Mutations in a minibinder against a peptidylprolyl isomerase

The target was a peptidylprolyl isomerase from an unclassified Catenovulum, possibly a single domain of it.

Target sequence: MVLYAGAKKSTKPQYATVQHILSRNPDRIAEAQKQLEKGAKFEMLARKYSNCPSAKKGGDLGEFKRGVMVKPFENAVFNGKIGEIVGPIKTKFGYHLIKINFLR

Starting binder sequence: GEDEEEEDVEEIEEMLIKIFKKMPREERRRIAKLIKEYADNDDEEVEREVQRLLRRLLRENGLEEAVKGVSPEELLVIAFMMLPKLASMIQ

This is the structural model for those sequences.
Amino acid sequence: MVLYAGAKKSTKPQYATVQHILSRNPDRIAEAQKQLEKGAKFEMLARKYSNCPSAKKGGDLGEFKRGVMVKPFENAVFNGKIGEIVGPIKTKFGYHLIKINFLR
Amino acid sequence: GEDEEEEDVEEIEEMLIKIFKKMPREERRRIAKLIKEYADNDDEEVEREVQRLLRRLLRENGLEEAVKGVSPEELLVIAFMMLPKLASMIQ
């Protein structure tokens, strides 16, 4: 049934909504991860630890289409699952923790 | 102490997006291409070009205090944040 495998319902998401925490200091990212494991809210940790302007919006990057973001970031997001926090992901901007809020 | 970070990178990004929306379509495409090139490559010269471009846009639009308050590294993170918005405006 290999021929029918390509007819799987179009489940490949084309858009994502995410929040992230970005820092060039890996120790700050590790600290944020520790606090997440203790139940801290992602949004509060973004405000505290992120060096990205999105920090003031709880790390919110809004919605974006596949093909738009830098490859390591995009791959982590679109290969992940809704509700998952992925990372640390290394990009030229530093290290990211990414919370996947929506994939469509 | 009281630090003056109220003129923050979020405001600068918002200002740049407004400037970008008002420029001619051909210029928007050129700028979006440059930022995408920076995102896809580790070329220091492209990186500096992006920094100079964003500073120039702010300066030309009367936002010289914003230019003084933003670091080179902050400008590059702003460029990262602009990617999804630029993509939606040039397609």
């Amino acid at each position: 049934m290999v021929l029918y495998a390509g007819a799987k319902k179009s489940t490949k998401p084309q858009y994502a909504t995410v929040q992230h925490i970005l820092s060039r200091n890996p120790d700050r990212i590790a600290e944020a991860q520790k606090q997440l494991e203790k139940g801290a809210k992602f949004e509060m940790l973004a405000r505290k630890y992120s060096n990205c302007p999105s920090a003031k919006k709880g790390g919110d990057l809004g919605e974006f289409k596949r093909g738009v973001m830098v490859k390591p970031f995009e791959n982590a997001v679109f290969n992940g699952k809704i509700g998952e926090i992925v990372g640390p992901i290394k990009t030229k901007f530093g290290y990211h923790l990414i919370k996947i809020n929506f994939l469509r | 102490g009281e630090d003056e970070e109220e003129e923050d990178v979020e405001e600068i990004e918002e200002m740049l997006i407004k400037i970008f929306k008002k420029m001619p379509r051909e210029e928007r495409r050129r700028i979006a291409k440059l930022i995408k090139e920076y995102a896809d490559n580790d070329d220091e010269e492209v990186e500096r070009e992006v920094q100079r471009l964003l500073r120039r846009l702010l300066r030309e639009n009367g936002l010289e205090e914003a230019v003084k308050g933003v670091s080179p590294e902050e400008l590059l993170v702003i460029a990262f944040m602009m990617l999804p918005k630029l993509a939606s405006m040039i397609q």

All structures were computed, and each change in binding reflects a prediction model's assessment of the interface rather than a measurement.

1. The binder mutations D42E and E73A were together predicted to be harmful, so the starting design remained the incumbent. Binder D42, in a loop, had formed a salt bridge with target K92, and binder E73, in helix 5, another with target R24. The variant could not be placed reliably on the target, so disruption of these charge pairs was only a possible cause.

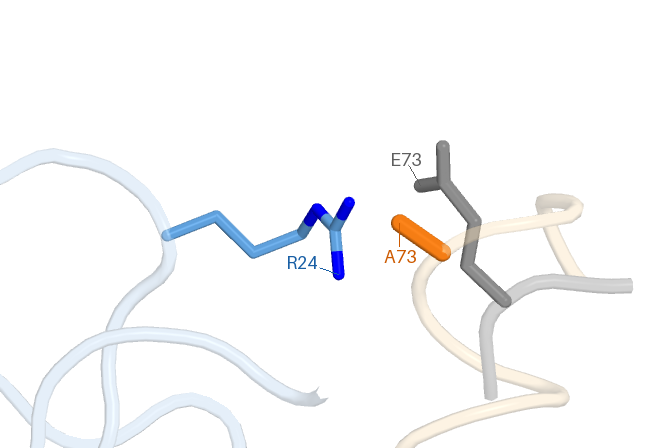
Binder mutation E73A beside target R24, with the old side chain in gray, the new one in orange and the target in blue. These views use one predicted model apiece and draw its polar contacts as dashes; only those that persist from model to model count as bonds in the text.

2. A39G with I78T was predicted to be very helpful and gave a new incumbent. In helix 2, binder G39 grazed target F93 as well as V70 and K92, while in helix 5 binder T78 came just within reach of target P53. Binder D40 gained packing and a backbone hydrogen bond at target K71, although other contacts, including the salt bridge to target R24, disappeared. Removing the alanine methyl may have let helix 2 settle closer, but neither mutation was tested alone.

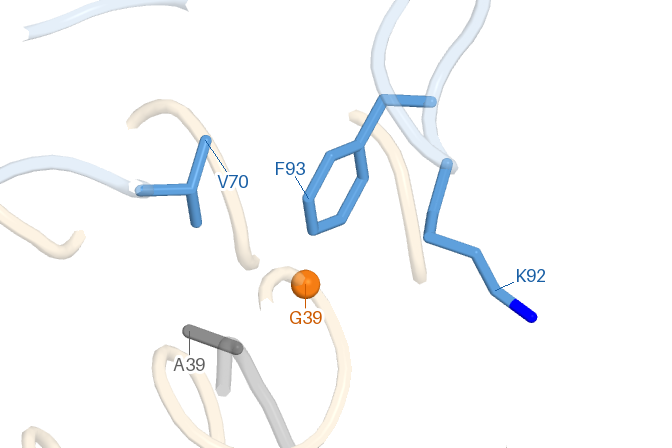
Binder mutation A39G with target V70, K92 and F93.

3. On its own, D40G was predicted to be very harmful and was discarded. The helix 2 aspartate had rested against target K71 and hydrogen-bonded to its backbone, whereas glycine made no lasting contact. A carboxylate is well suited to accepting a bond from a backbone amide, and a new bond from binder K36 to the backbone of target G67 apparently could not compensate.

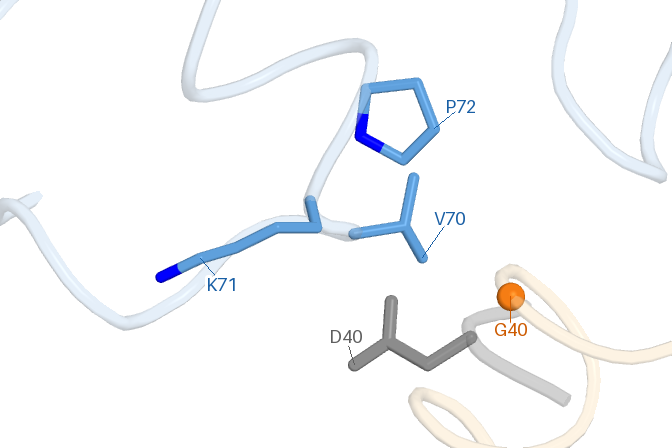
Binder mutation D40G with target V70, K71 and P72.

4. Pairing E6Y with L83A was predicted to be very harmful, and the incumbent stood. Binder E6, in helix 1, had no steady partner, while binder L83, in helix 5, had lain against target M69. Shortening the leucine may have removed useful hydrophobic contact, but the variant's placement was too uncertain to tell.

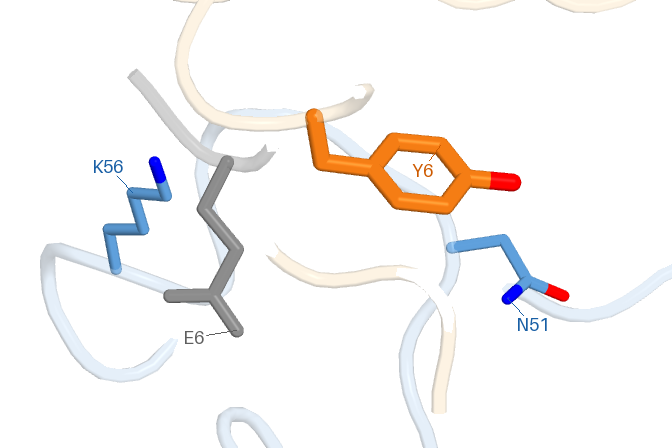
Binder mutation E6Y, overlaid on the incumbent's pose, with target N51 and K56.

5. The design carrying E7L and D40T was set aside, its mutations predicted to be very harmful. Binder position 7, in helix 1, lost a faint contact with target K56. Binder T40 only brushed target K71 and lacked the backbone hydrogen bond, suggesting that a short, branched hydroxyl side chain could not replace the carboxylate.

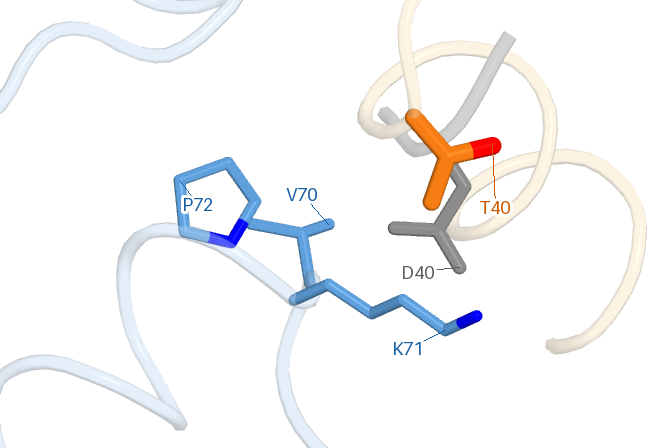
Binder mutation D40T with target V70, K71 and P72.

6. D40L and A87W were jointly predicted to be very harmful and were not kept. Binder W87, in helix 5, met target V68 as alanine had. Binder L40 still lay against target K71 but could not hydrogen-bond through its side chain. Packing alone thus seemed insufficient there, though the bulky tryptophan may have shared the blame.

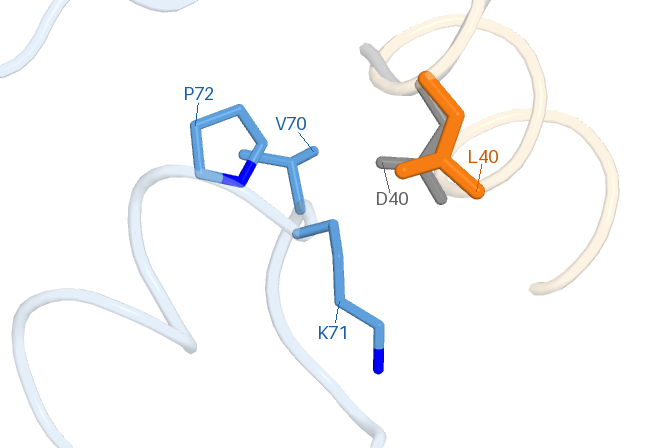
Binder mutation D40L with target V70, K71 and P72.

7. The single mutation M81E, predicted to be helpful, entered the incumbent. In helix 5, methionine had nestled against target C52, P53 and S54. Glutamate kept these contacts, reached target L61, and hydrogen-bonded to target H20 and to both the side chain and backbone of S54. Its carboxylate probably satisfied polar groups that methionine had left unused.

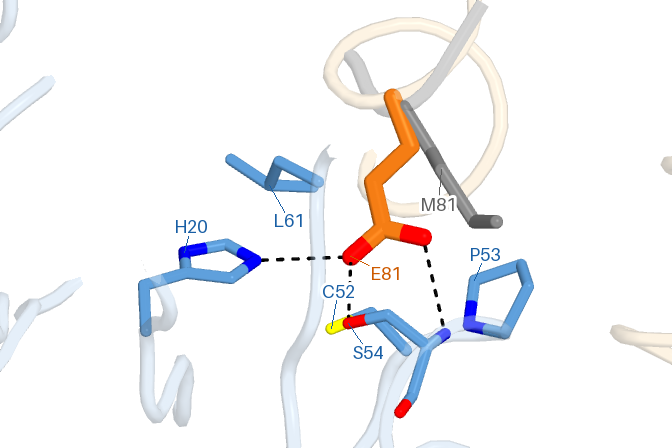
Binder mutation M81E with target H20, C52, P53, S54 and L61.

8. K36F was predicted to be very harmful and was dropped. The helix 2 lysine had leaned on target V68, whereas phenylalanine merely skimmed target G67 through V70. Binder D40 also lost its hold on target K71, and binder L83 left target M69. The rigid ring may have fitted less well than the flexible lysine, unsettling nearby contacts.

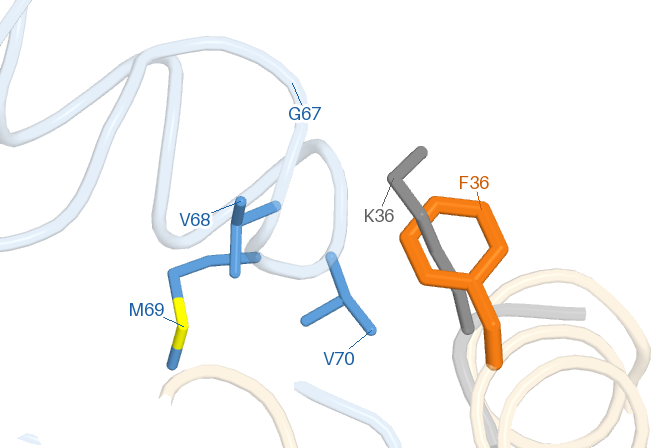
Binder mutation K36F with target G67, V68, M69 and V70.

9. Introducing D42W and E81W together was predicted to be harmful, leaving the incumbent unchanged. Both tryptophans kept the packing partners of the acids they replaced. However, the salt bridge to target K92 and the hydrogen bonds to target H20 and S54 vanished, suggesting that bulk was a poor substitute for polar pairing at one or both sites.

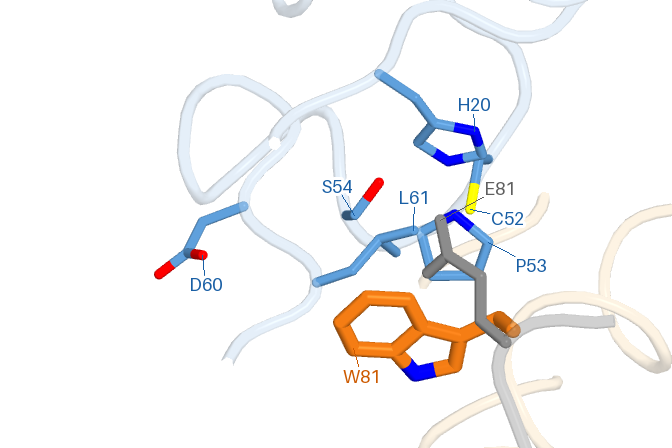
Binder mutation E81W with target H20, C52, P53, S54, D60 and L61.

10. The combination of E10I and G39Y, predicted to be very harmful, was rejected. In helix 1, binder position 10 gave up its salt bridge to target K56 but still touched that residue and reached target P53. Binder Y39 pressed against target V70, K92 and F93, which glycine had only grazed. The large ring may have displaced helix 2, since binder I35 lost contact with target F93.

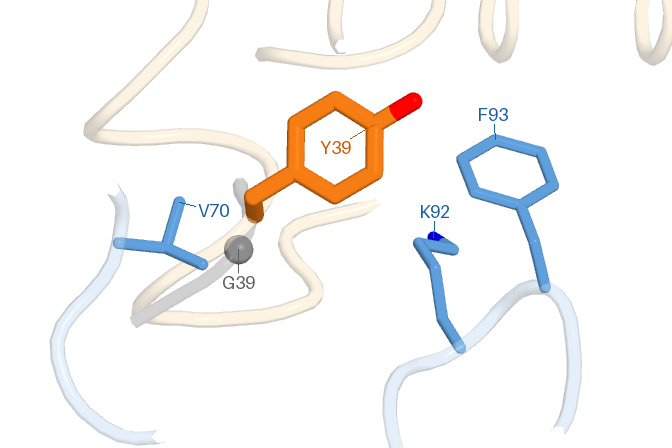
Binder mutation G39Y with target V70, K92 and F93.

11. E73L with A87V, both in helix 5, was predicted to be very harmful and went no further. Binder L73 still lay against target R24, and binder V87 against target V68. Removing an acid near an arginine could have been costly, but the contacts did not explain so large an effect.

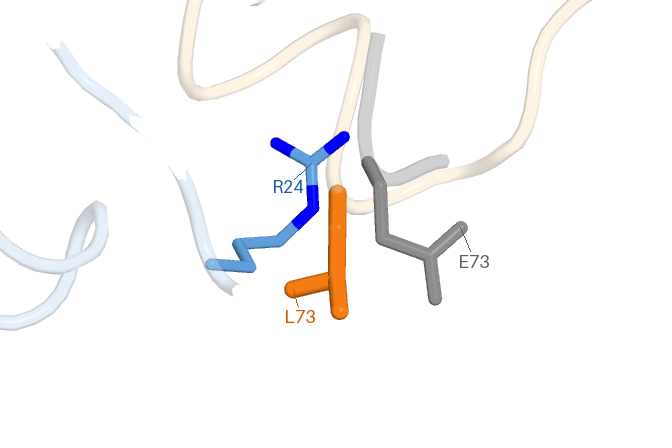
Binder mutation E73L with target R24.

12. Together, I35Q and L83N were predicted to be very harmful, and the incumbent was retained. Binder I35, in helix 2, had contacted target F93, and binder L83 target M69. Polar amides would be expected to suit these hydrophobic partners poorly, although no dependable bound arrangement emerged to support that reading.

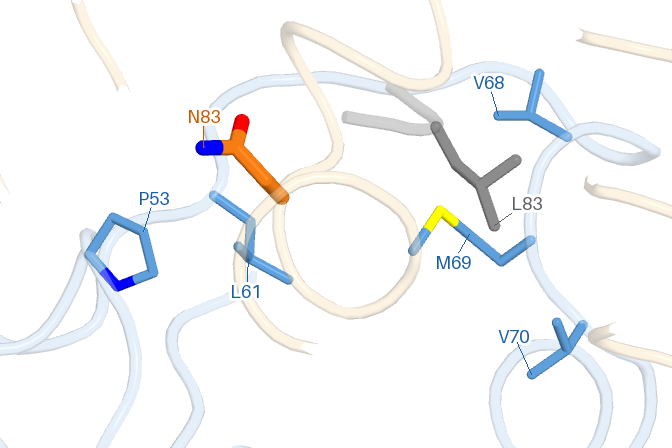
Binder mutation L83N, overlaid on the incumbent's pose, with target P53, L61, V68, M69 and V70.

13. E10V and E74N were predicted to be helpful as a pair and were carried forward. Binder V10 lay against target P53 and K56 without the former salt bridge, while binder N74, in helix 5, made a slight new contact with target N51. That salt bridge thus appeared dispensable. Because isoleucine had made the same contacts as valine, G39Y became the likelier source of harm in design 10.

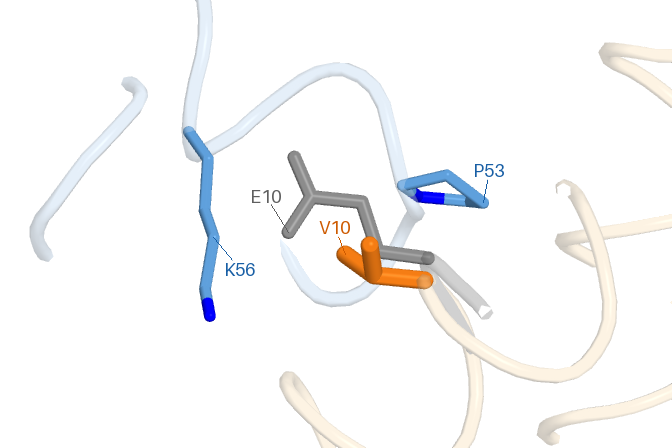
Binder mutation E10V with target P53 and K56.

14. Combining G39N with K85Y was predicted to be very harmful, so neither was adopted. Binder K85, in helix 5, had sat near the like charge of target K57, while tyrosine found no steady partner. Binder N39 pressed on target V70, and binder D40 lost its contacts with target K71. Crowding at binder position 39 plausibly outweighed any relief of repulsion.

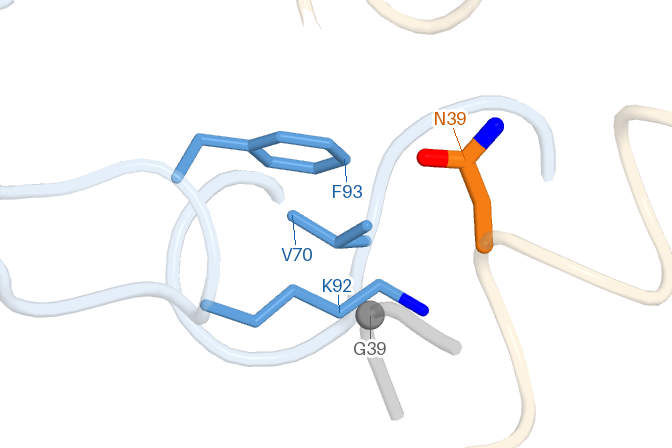
Binder mutation G39N with target V70, K92 and F93.

15. The helix 1 mutations E6I and V9M were predicted to be helpful, and this design became the incumbent. Binder position 6 exchanged glancing contacts with target R47 and S50 for packing against target K56, while binder M9 kept valine's partners, target C52 and P53. Binder E2 gained a salt bridge to target R28, and binder L76 reached target F93. Better nonpolar coverage may have contributed, but the two mutations could not be credited separately.

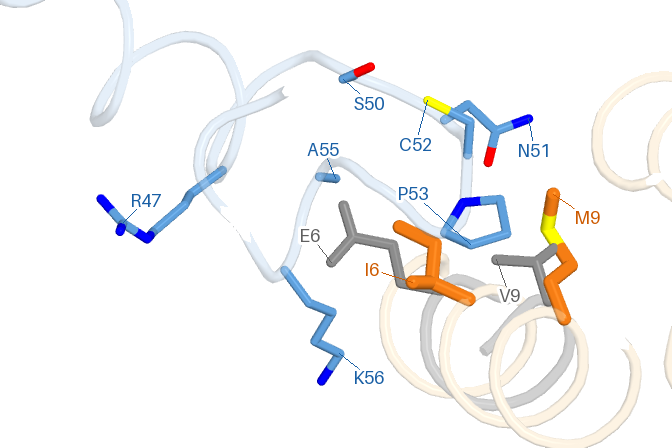
Binder mutations V9M and E6I with target R47, S50, C52, P53 and K56.

16. V77T was predicted to be harmless but no real improvement, and the incumbent stayed. In helix 5, threonine preserved valine's contacts with target L22 and C52 and added a hydrogen bond to the backbone of target N51. The cost of desolvating its hydroxyl, or the loss of a bond between binder N41 and target K92, may have offset the gains.

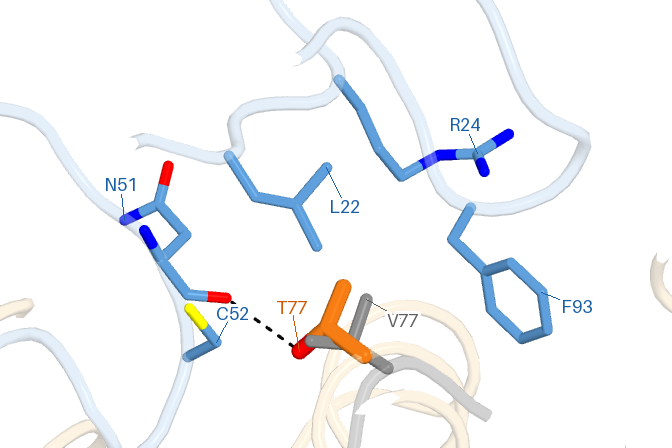
Binder mutation V77T with target L22, R24, N51, C52 and F93.

Design 15 was the best overall and was predicted to bind far better than the start. It carried E6I, V9M, E10V, A39G, E74N, I78T and M81E.

Final binder sequence: GEDEEIEDMVEIEEMLIKIFKKMPREERRRIAKLIKEYGDNDDEEVEREVQRLLRRLLRENGLEEAVKGVSPENLLVTAFEMLPKLASMIQ

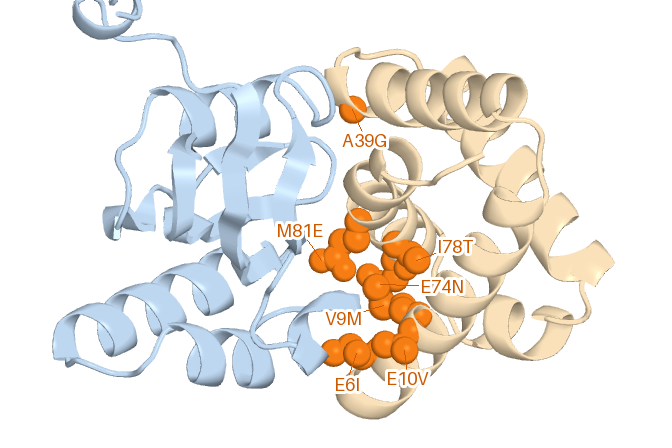
The final complex, with the target in pale blue, the binder in pale orange and the side chains that differ from the start as orange spheres.

The predictions favored a largely hydrophobic interface with a few well-placed acids. On binder helix 5, the aromatic F80, never varied, sat among target H20, M69, V70, F73, F93 and H96. Binder L76, V77, L83, P84 and A87 supplied the surrounding nonpolar contacts, with threonine tolerated at position 77. On binder helix 1, nonpolar residues at positions 6, 9 and 10 covered target C52, P53 and K56.

Single mutations gave the firmest guidance, favoring binder aspartate at position 40 for the backbone of target K71, glutamate at 81 for target H20 and S54, and lysine over phenylalanine at 36 beside target V68. Paired mutations suggested, less surely, keeping glycine at binder position 39, alanine at 87, and acids at 42 and 73 facing target K92 and R24. The predictions disfavored designs that added bulk at binder positions 39 or 87, gave up the hydrogen bonds at 40 or 81, or made 83 small or polar.